# Shaping an antibody Fv against Pcc1

A largely helical surface that mixes alanines and leucines with charged and amide side chains poses a double problem. A binder has to cover the nonpolar atoms closely while giving any polar group it buries a partner to replace water. Here that surface belongs to the transcription factor Pcc1 from Oxymonadida, and the binder is an antibody Fv. All structures and binding effects below are computed predictions, not experimental findings.

Target sequence: MEITCDISVDTKNNEDAVILQRALSVDPDLFPQQSSRLLTTNNNQLLIHFRAISAKNLRVNVSGFMDLLALSLQALALADKMQ

Starting design: VH: EVQLVQSGAEVKKPGASVKVSCKASGYTFSLFPMYWVRQAPGQGLEWIGEIFPYLDYTNFNEKFKSRATLTVDTSTSTAYLELSSLRSEDTAVYYCARSYRGDYWGQGTLVTVSS VL: DIQMTQSPSSLSASVGDRVTITCKASQNVENVLAWFQQKPGKAPKGLIYSATTLQSGVPSRFSGSGSGTDFTLTISSLQPEDFATYYCQQSLSLPITFGQGTKVEIK

In silico complex, binder last:
């Protein structure tokens, strides 16, 4: 049985969503049979679809993603301030 | 103030390699992707590839993938482009730029490949 | 690869003229479109990102419009310092691609 989670991240503009997608794709799925994630953009939204075979595998994948997201959002915030 | 300072001009023979450096200051180097672009004399701009410093994750223009290497040294906030098997058509000015919004560019490095 | 085609390839205009440069993408690039100015012997300088947003420090006479496949850079009142070549760039899809450039000459 497959367990899924969907995350939507709203950004100020489409360029931010695209750069987040590129940055957050840096850690490709090593075990696609156990868990995976798919990142897409729709204008100023980054959409992440997670699949996992268990709740534990889902939690691990989502947690790792959220750590990378937090780092990438720090970068966007710093870029805005430097303007 | 954000600055990207590149290494000096190079003259190379066909078949050699070149390594261009790009030293960043004024921002958190490891958080921002950097891309490389070249411009042959009298020509337009051609994207070579990009690197995300914190994981050495790279994307390349397929044209360069077999000959180009992008690396970083986060301790010195420096990015490197290495291009091997040089040919006369590789004569160009090579630029580094912060990929995010393309907002900061290095001054360029002229690489001349002469037979 | 997404091809970016600029029009015109070059133009001559007088100080004070309204100048319009167009950029057409071969596929939808949404609004992930930037404009750059390059003077001879210098690195490109970012003018506009996300199709319409001015980079910090860019004079308000520069503006961008469009989305999808058709984009325009406008200089409302051309100044002597605007003599340069202008490039559009898409970064929605890899590889990142540039237009061939538009050379603006001051009469």
């Amino acid at each position: 049985m497959e367990i899924t989670c969907d995350i939507s991240v709203d950004t100020k503009n489409n360029e931010d969503a695209v750069i987040l997608q590129r940055a957050l794709s840096v850690d490709p799925d090593l075990f696609p049979q156990q868990s995976s994630r798919l990142l897409t953009t729709n204008n100023n939204q980054l959409l992440i679809h997670f699949r996992a075979i268990s709740a534990k595998n889902l939690r691990v994948n989502v947690s790792g993603f959220m750590d990378l997201l937090a780092l990438s959002l720090q970068a966007l915030a710093l870029a805005d301030k430097m303007q | 103030e954000v600055q990207l300072v590149q290494s000096g001009a190079e003259v190379k023979k066909p078949g050699a390699s070149v390594k261009v450096s790009c030293k960043a200051s004024g921002y958190t180097f490891s958080l921002f992707p950097m891309y490389w672009v070249r411009q042959a004399p009298g020509q337009g701009l051609e994207w070579i590839g990009e690197i995300f410093p914190y994981l050495d994750y790279t994307n390349f223009n397929e044209k360069f993938k077999s000959r180009a290497t992008l690396t970083v040294d986060t301790s010195t906030s420096t990015a490197y482009l290495e291009l091997s098997s040089l040919r006369s058509e590789d004569t160009a000015v090579y630029y580094c730029a912060r990929s995010y919004r393309g907002d900061y560019w290095g001054q360029g490095t002229l690489v001349t490949v002469s037979s | 690869d997404i091809q970016m085609t600029q029009s015109p390839s070059s133009l001559s205009a007088s100080v004070g003229d309204r100048v319009t440069i167009t950029c057409k993408a071969s596929q939808n690039v949404e609004n992930v479109l930037a404009w750059f100015q390059q003077k001879p012997g210098k690195a490109p300088k970012g003018l506009i990102y996300s199709a319409t947003t001015l980079q910090s420090g860019v004079p308000s006479r520069f503006s961008g419009s469009g989305s999808g496949t058709d984009f325009t850079l406008t200089i409302s009142s051309l100044q002597p310092e605007d003599f340069a070549t202008y490039y559009c760039q898409q970064s929605l899809s890899l590889p990142i691609t540039f237009g061939q450039g538009t050379k603006v000459e001051i009469k």

H: and L: mark the binder's heavy and light chains, and target residues have no prefix. Numbering runs sequentially along each chain. Each trial modifies the template, meaning the best design so far, which is initially the starting design.

## Trial 1: L:I96V

This replacement trims a methyl group from CDR-L3. The starting design has no reliable pose, so L:I96 has no assignable contacts. One would expect the variant to bind more weakly than the template. It also lacks a dependable pose, leaving no structural explanation, and isoleucine stays.

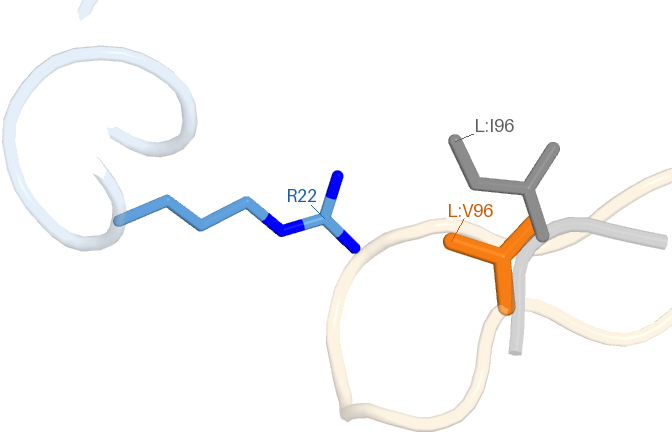
L:I96V and target R22, with the old side chain in gray, the new one in orange and the target in blue. Dashes in these pictures mark polar contacts in a single prediction; only those that persist from model to model count as bonds in the text.

## Trial 2: H:T28I + H:R98A

CDR-H1 trades a hydroxyl for hydrocarbon, and CDR-H3 loses a positive charge. Neither original residue has defined contacts. With this pair, the predicted interaction is undermined. The complex remains unresolved and the two effects cannot be separated, so both replacements are dropped.

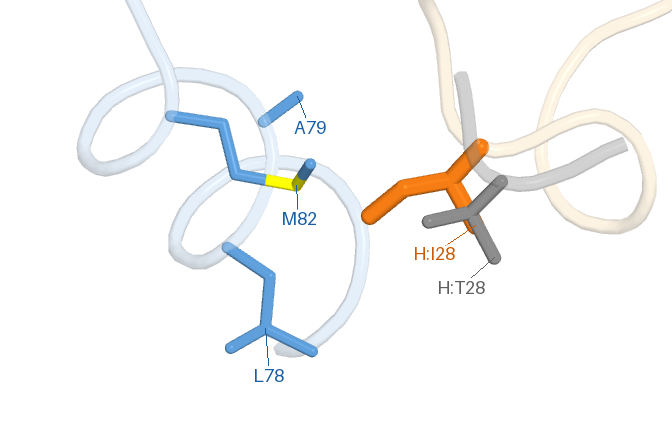
H:T28I with target L78, A79 and M82, the old binder laid onto the new pose.

## Trial 3: H:Y57L

A CDR-H2 tyrosine, likewise without known partners, becomes a smaller aliphatic residue. The variant is predicted to bind much more strongly than the template. A credible pose emerges, with H:L57 against A23. An alanine offers only a methyl group, and a shorter side chain may let the loop approach it more closely. H:Y57L is carried forward.

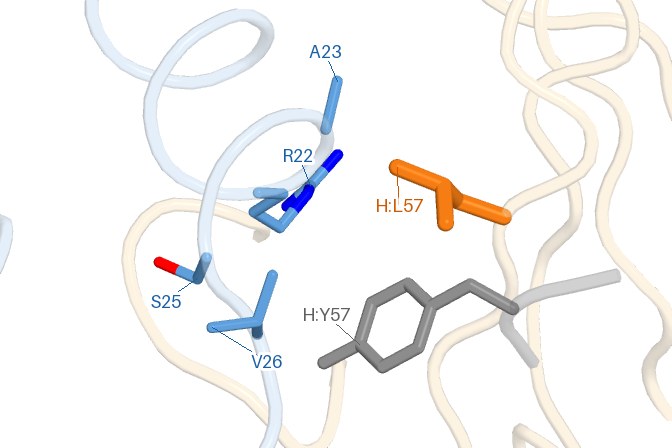
H:Y57L with target R22, A23, S25 and V26.

## Trial 4: H:R98Y + L:Y49E

H:R98 in CDR-H3 only grazes Q83, and the framework residue L:Y49 only grazes E15. With both replaced, the binder is expected to fall far short of the template, and the pose becomes uncertain. A glutamate near E15 could be repelled, while removing the arginine could disturb the base of CDR-H3. Either might be responsible, and neither is kept.

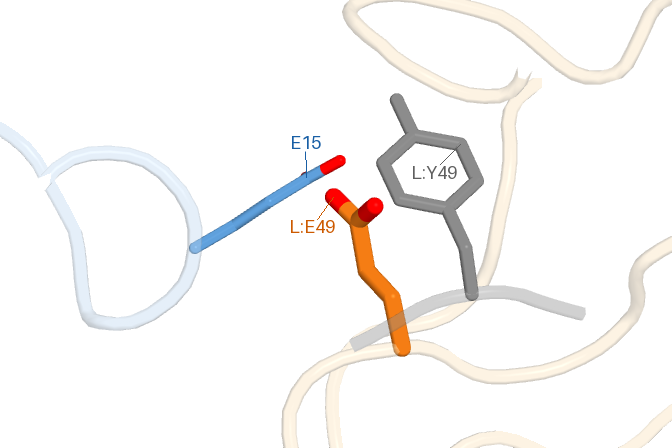
L:Y49E with target E15.

## Trial 5: H:F52L + L:E30Q

H:F52 in CDR-H2 lies across I19, R22 and A23. L:E30 in CDR-L1 hydrogen-bonds to N14 and the backbone of N43, and also packs against N43. One would expect this variant to bind far more weakly. No convincing pose survives. Leucine may cover less of the helix than the ring does, and an amide is a weaker acceptor than a carboxylate, but the blame cannot be divided. The template stands.

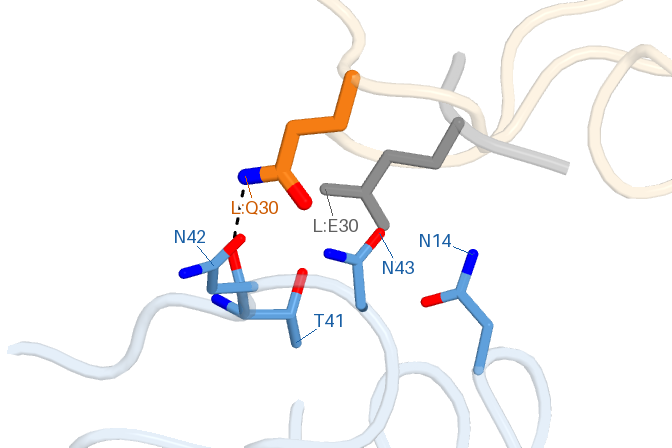
L:E30Q with target N14, T41, N42 and N43.

## Trial 6: H:L55Y

H:L55 in CDR-H2 rests on A23, and tyrosine puts a longer, rigid side chain there. Because of this replacement, the modelled interaction is badly undermined. The variant cannot be placed with confidence. The ring may suit the local shape less well than branched leucine, which is retained.

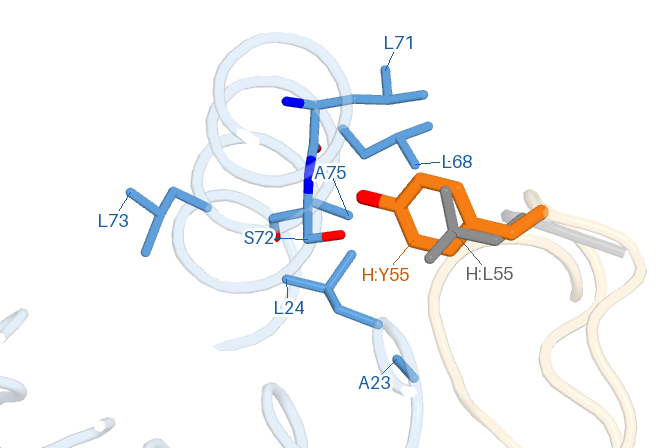
H:L55Y with target A23, L24, L68, L71 and S72, the variant laid onto the earlier design's pose.

## Trial 7: H:L31F

H:L31 in CDR-H1 packs against A75, L78, A79 and M82, a nonpolar stretch of one helix. The phenylalanine variant is predicted to bind much less strongly than the template and has no trustworthy pose. Both side chains are hydrophobic, so size or shape is the likelier problem. Leucine stays.

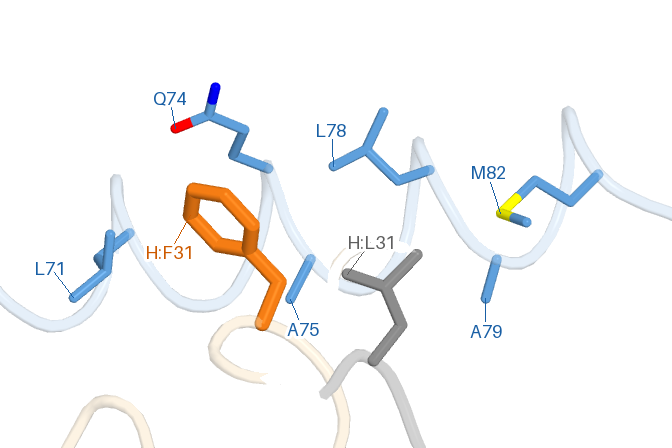
H:L31F with target A75, L78, A79 and M82.

## Trial 8: H:Y100R + L:N31F

H:Y100 in CDR-H3 packs against E15, D16, L76 and A79 and hydrogen-bonds to D16 and D80. L:N31 in CDR-L1 lies against N14. With this pair included, the binder is predicted to trail the template badly, and its placement is unclear. Arginine might seem suited to so many acids, but it probably cannot reproduce the ring's packing. Phenylalanine may equally be a poor neighbor for N14. Both are discarded.

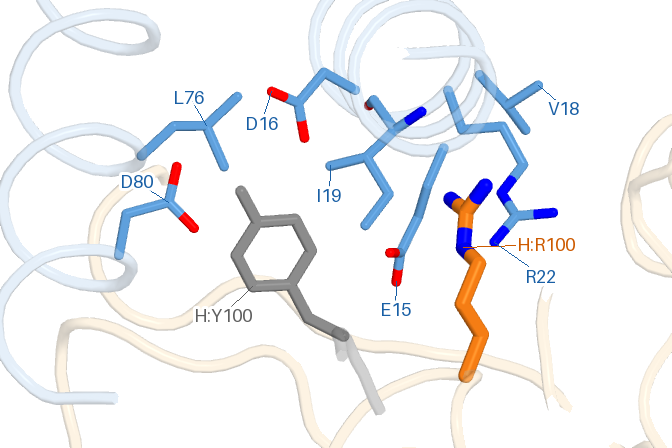
H:Y100R with target E15, D16, L76 and D80, the variant laid onto the earlier design's pose.

## Trial 9: L:L92S

L:L92 in CDR-L3 makes only glancing contact with V18 and T41. One would expect the serine variant to bind far more tightly than the template.

Serine itself just brushes V18 and Q21, and the gains appear in neighboring CDR-L1. L:E30 now packs against N14 and hydrogen-bonds to T41, while the backbone of L:N31 hydrogen-bonds to N14. H:E50 loses its packing against R22. Removing bulk that contributes little plausibly lets CDR-L1 settle onto the target. L:L92S joins the template.

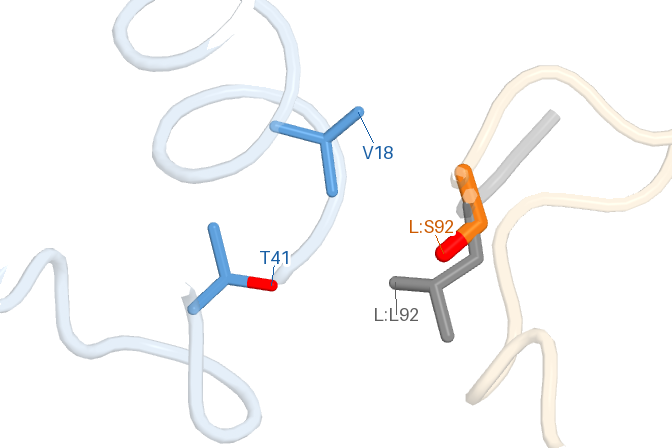
L:L92S with target V18 and T41.

## Trial 10: H:E50Y

H:E50 in CDR-H2 forms a salt bridge with R22. With tyrosine in its place, the computed interaction is severely undermined and no reliable pose remains. The likely cost is leaving R22 without its countercharge, perhaps compounded by crowding from the ring. Glutamate is retained.

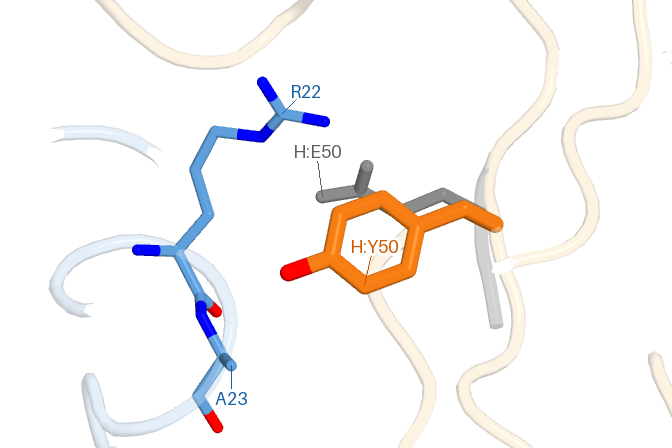
H:E50Y with target R22 and A23, the variant laid onto the earlier design's pose.

## Trial 11: H:F32E

H:F32 in CDR-H1 packs on A79. The variant is predicted to bind much less strongly than the template. Glutamate barely reaches A75 and A79, and its neighbors lose contacts too, H:T28 with M82 and H:L31 with A79. The H:N59 hydrogen bond to the R22 backbone also goes.

New contacts from H:Y54 to L71 and from L:S50 to E15 apparently do not compensate. The ring probably supports the packing of the whole loop, and a carboxylate gains little beside alanines. Phenylalanine stays.

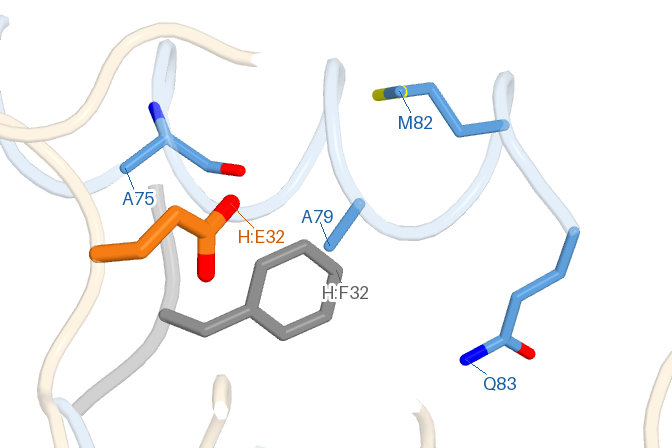
H:F32E with target A75, A79, M82 and Q83.

## Trial 12: H:L55Y

This replacement now meets a template containing L:S92, in which H:L55 touches both A23 and L71. With tyrosine included, the binder is expected to underperform the template by a wide margin.

This time a pose is available. Tyrosine keeps A23 and hydrogen-bonds to S72 but gives up L71. Elsewhere, H:Y54 loses S72, H:R101 loses Q83, and H:N59 loses its bond to the R22 backbone. As trial 6 suggests, the ring seems to fit poorly, and one new hydrogen bond does not offset that. Leucine again stays.

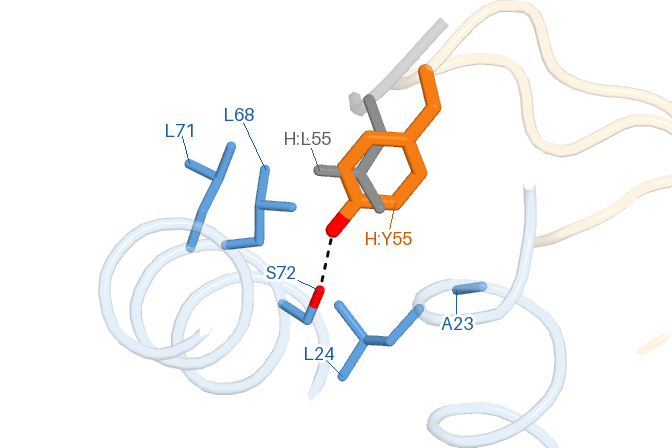
H:L55Y with target A23, L24, L68, L71 and S72.

## Trial 13: H:Y54T + L:Y49H

H:Y54 in CDR-H2 covers S72 and A75, while L:Y49 sits at the fringe near E15. One would expect this variant to bind far more weakly. Threonine touches L71 instead of the tyrosine's partners, histidine still only skims E15, and H:F52 gains packing on I19. Losing the broad ring at H:54 is the more visible cause, although histidine may contribute. The template is unchanged.

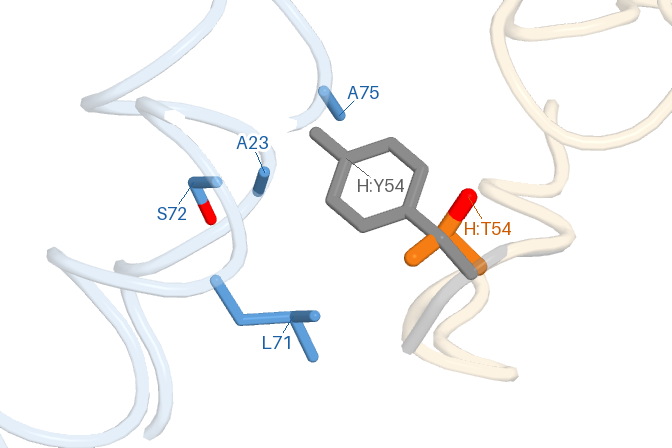
H:Y54T with target A23, L71, S72 and A75.

## Trial 14: L:V32F

L:V32 in CDR-L1 nestles against N14 and V18. Phenylalanine greatly undermines the predicted interaction, and the pose is no longer dependable. A large ring here would plausibly hold the loop away from N14, where its neighbors make hydrogen bonds. Valine is kept.

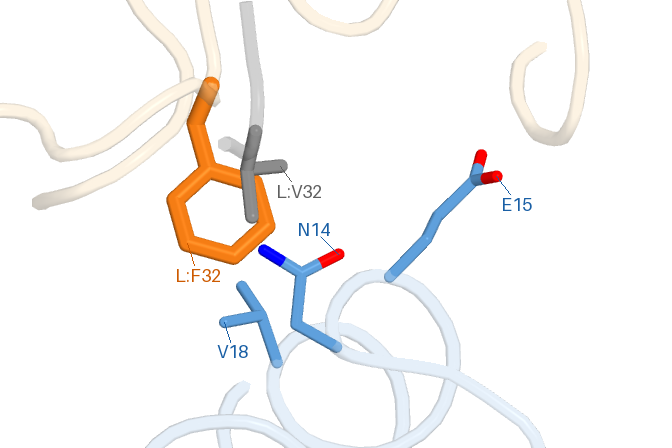
L:V32F with target N14, E15 and V18.

## Trial 15: H:F32M + L:E30Y

H:F32 rests on A79. L:E30 packs against N14 and hydrogen-bonds to N14, T41 and the N43 backbone. The double variant is predicted to bind much less strongly and has no credible pose. Flexible methionine may support CDR-H1 less well than a ring, and tyrosine is unlikely to reproduce the carboxylate's hydrogen bonds. Neither effect is isolated, and both replacements are set aside.

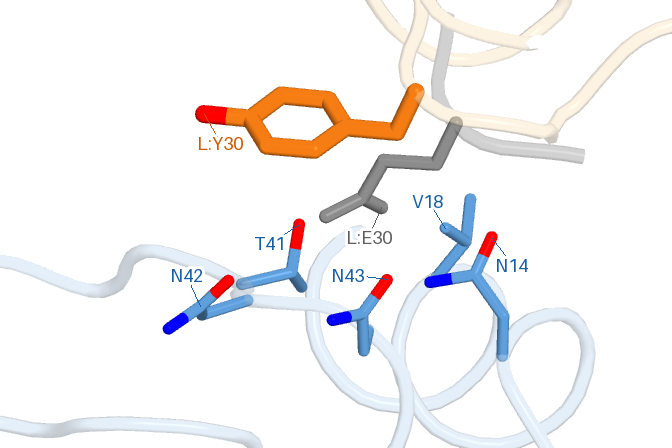
L:E30Y with target N14, V18, T41, N42 and N43.

## Trial 16: L:S92D

L:S92 lies at the very edge of contact with V18 and Q21. With aspartate there, the binder is expected to lag far behind the template. The new residue still just brushes V18, but the heavy chain shifts its contacts. H:L31 loses A79, H:L55 loses L71, and H:Y54 exchanges A75 for L71.

The local contacts do not explain so large a loss. Since serine is favored over both leucine and aspartate, this position may need to be small and uncharged. Serine stays.

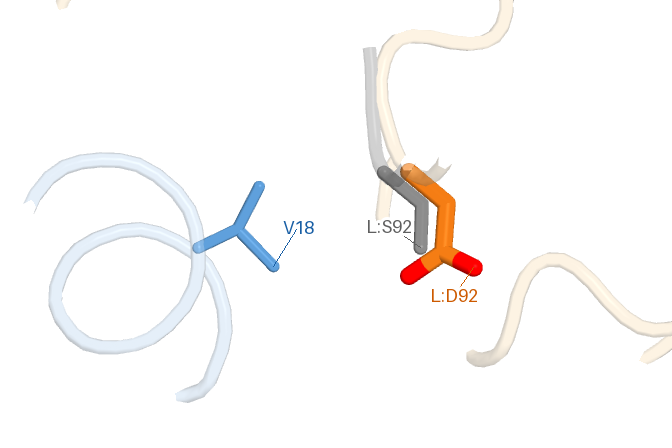
L:S92D with target V18.

## Trial 17: H:Y54F + H:L57T

In CDR-H2, H:Y54 packs on S72 and A75, and H:L57 now has only marginal contact with A23. One would expect this variant to bind more tightly than the template.

Phenylalanine keeps S72 and A75 and adds A23, while threonine hydrogen-bonds to the A23 backbone. H:F52 gains I19, H:L55 moves from L71 to L24, and L:E30 gains packing on N43 but loses its bond to T41. The tyrosine hydroxyl appears dispensable, and a short polar residue seems to suit position 57. The credit cannot be split, and both replacements are kept.

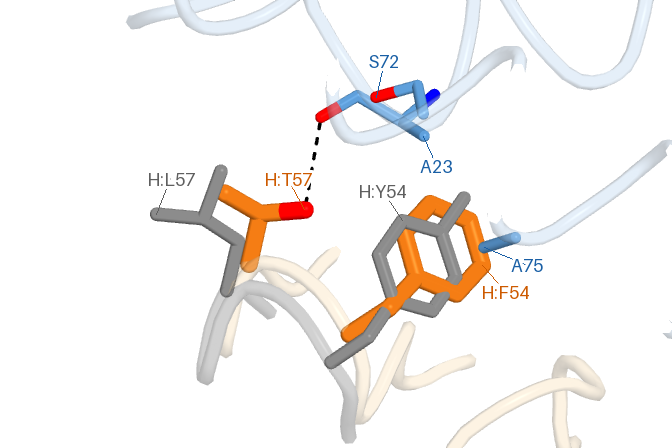
H:Y54F + H:L57T with target A23, S72 and A75.

## The resulting design

The best design overall comes from trial 17 and differs from the start by H:Y54F + H:Y57T + L:L92S. It has a confidently modelled interface and is predicted to bind far better than the starting Fv.

Final design: VH: EVQLVQSGAEVKKPGASVKVSCKASGYTFSLFPMYWVRQAPGQGLEWIGEIFPFLDTTNFNEKFKSRATLTVDTSTSTAYLELSSLRSEDTAVYYCARSYRGDYWGQGTLVTVSS VL: DIQMTQSPSSLSASVGDRVTITCKASQNVENVLAWFQQKPGKAPKGLIYSATTLQSGVPSRFSGSGSGTDFTLTISSLQPEDFATYYCQQSSSLPITFGQGTKVEIK

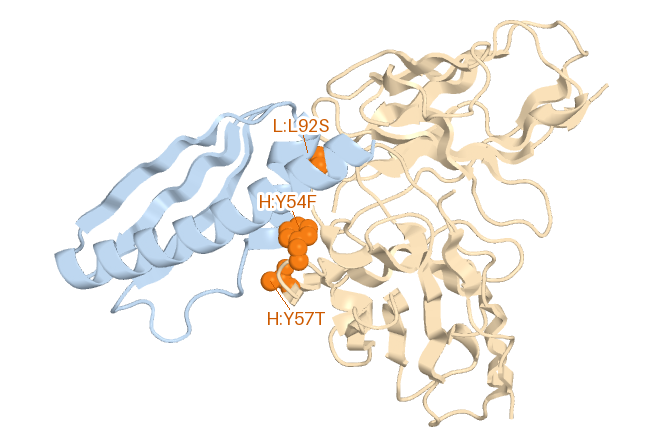
The final complex, with the target in pale blue, the binder in pale orange and the side chains that differ from the start as orange spheres.

## What this target wants from a binder

The predictions favor closely fitted hydrophobic side chains over the helices. H:L31 and H:F32 cover the patch from A75 to M82, H:F52 spans I19, R22 and A23, H:F54 bridges A23 to S72 and A75, and H:L55 meets A23, L24 and L68. A short residue is preferred at H:57, where threonine can bond to the target's backbone.

The polar groups call for specific partners. R22 pairs with the acid at H:E50. H:Y100 packs among the acidic residues and hydrogen-bonds to D16, while H:R101, never varied here, forms salt bridges with E15, D16 and D80. Around N14, the models favor the hydrogen bonds of L:E30 and L:N31, a compact valine at L:32, and a small neutral residue at L:92. Support for H:F52, H:Y100, L:E30 and L:N31 rests on their contacts and on paired replacements only.

The predictions argue against aromatic rings at H:31, H:50, H:55 and L:32, against acids at H:32 and L:92, and against bulk at H:57 and L:92.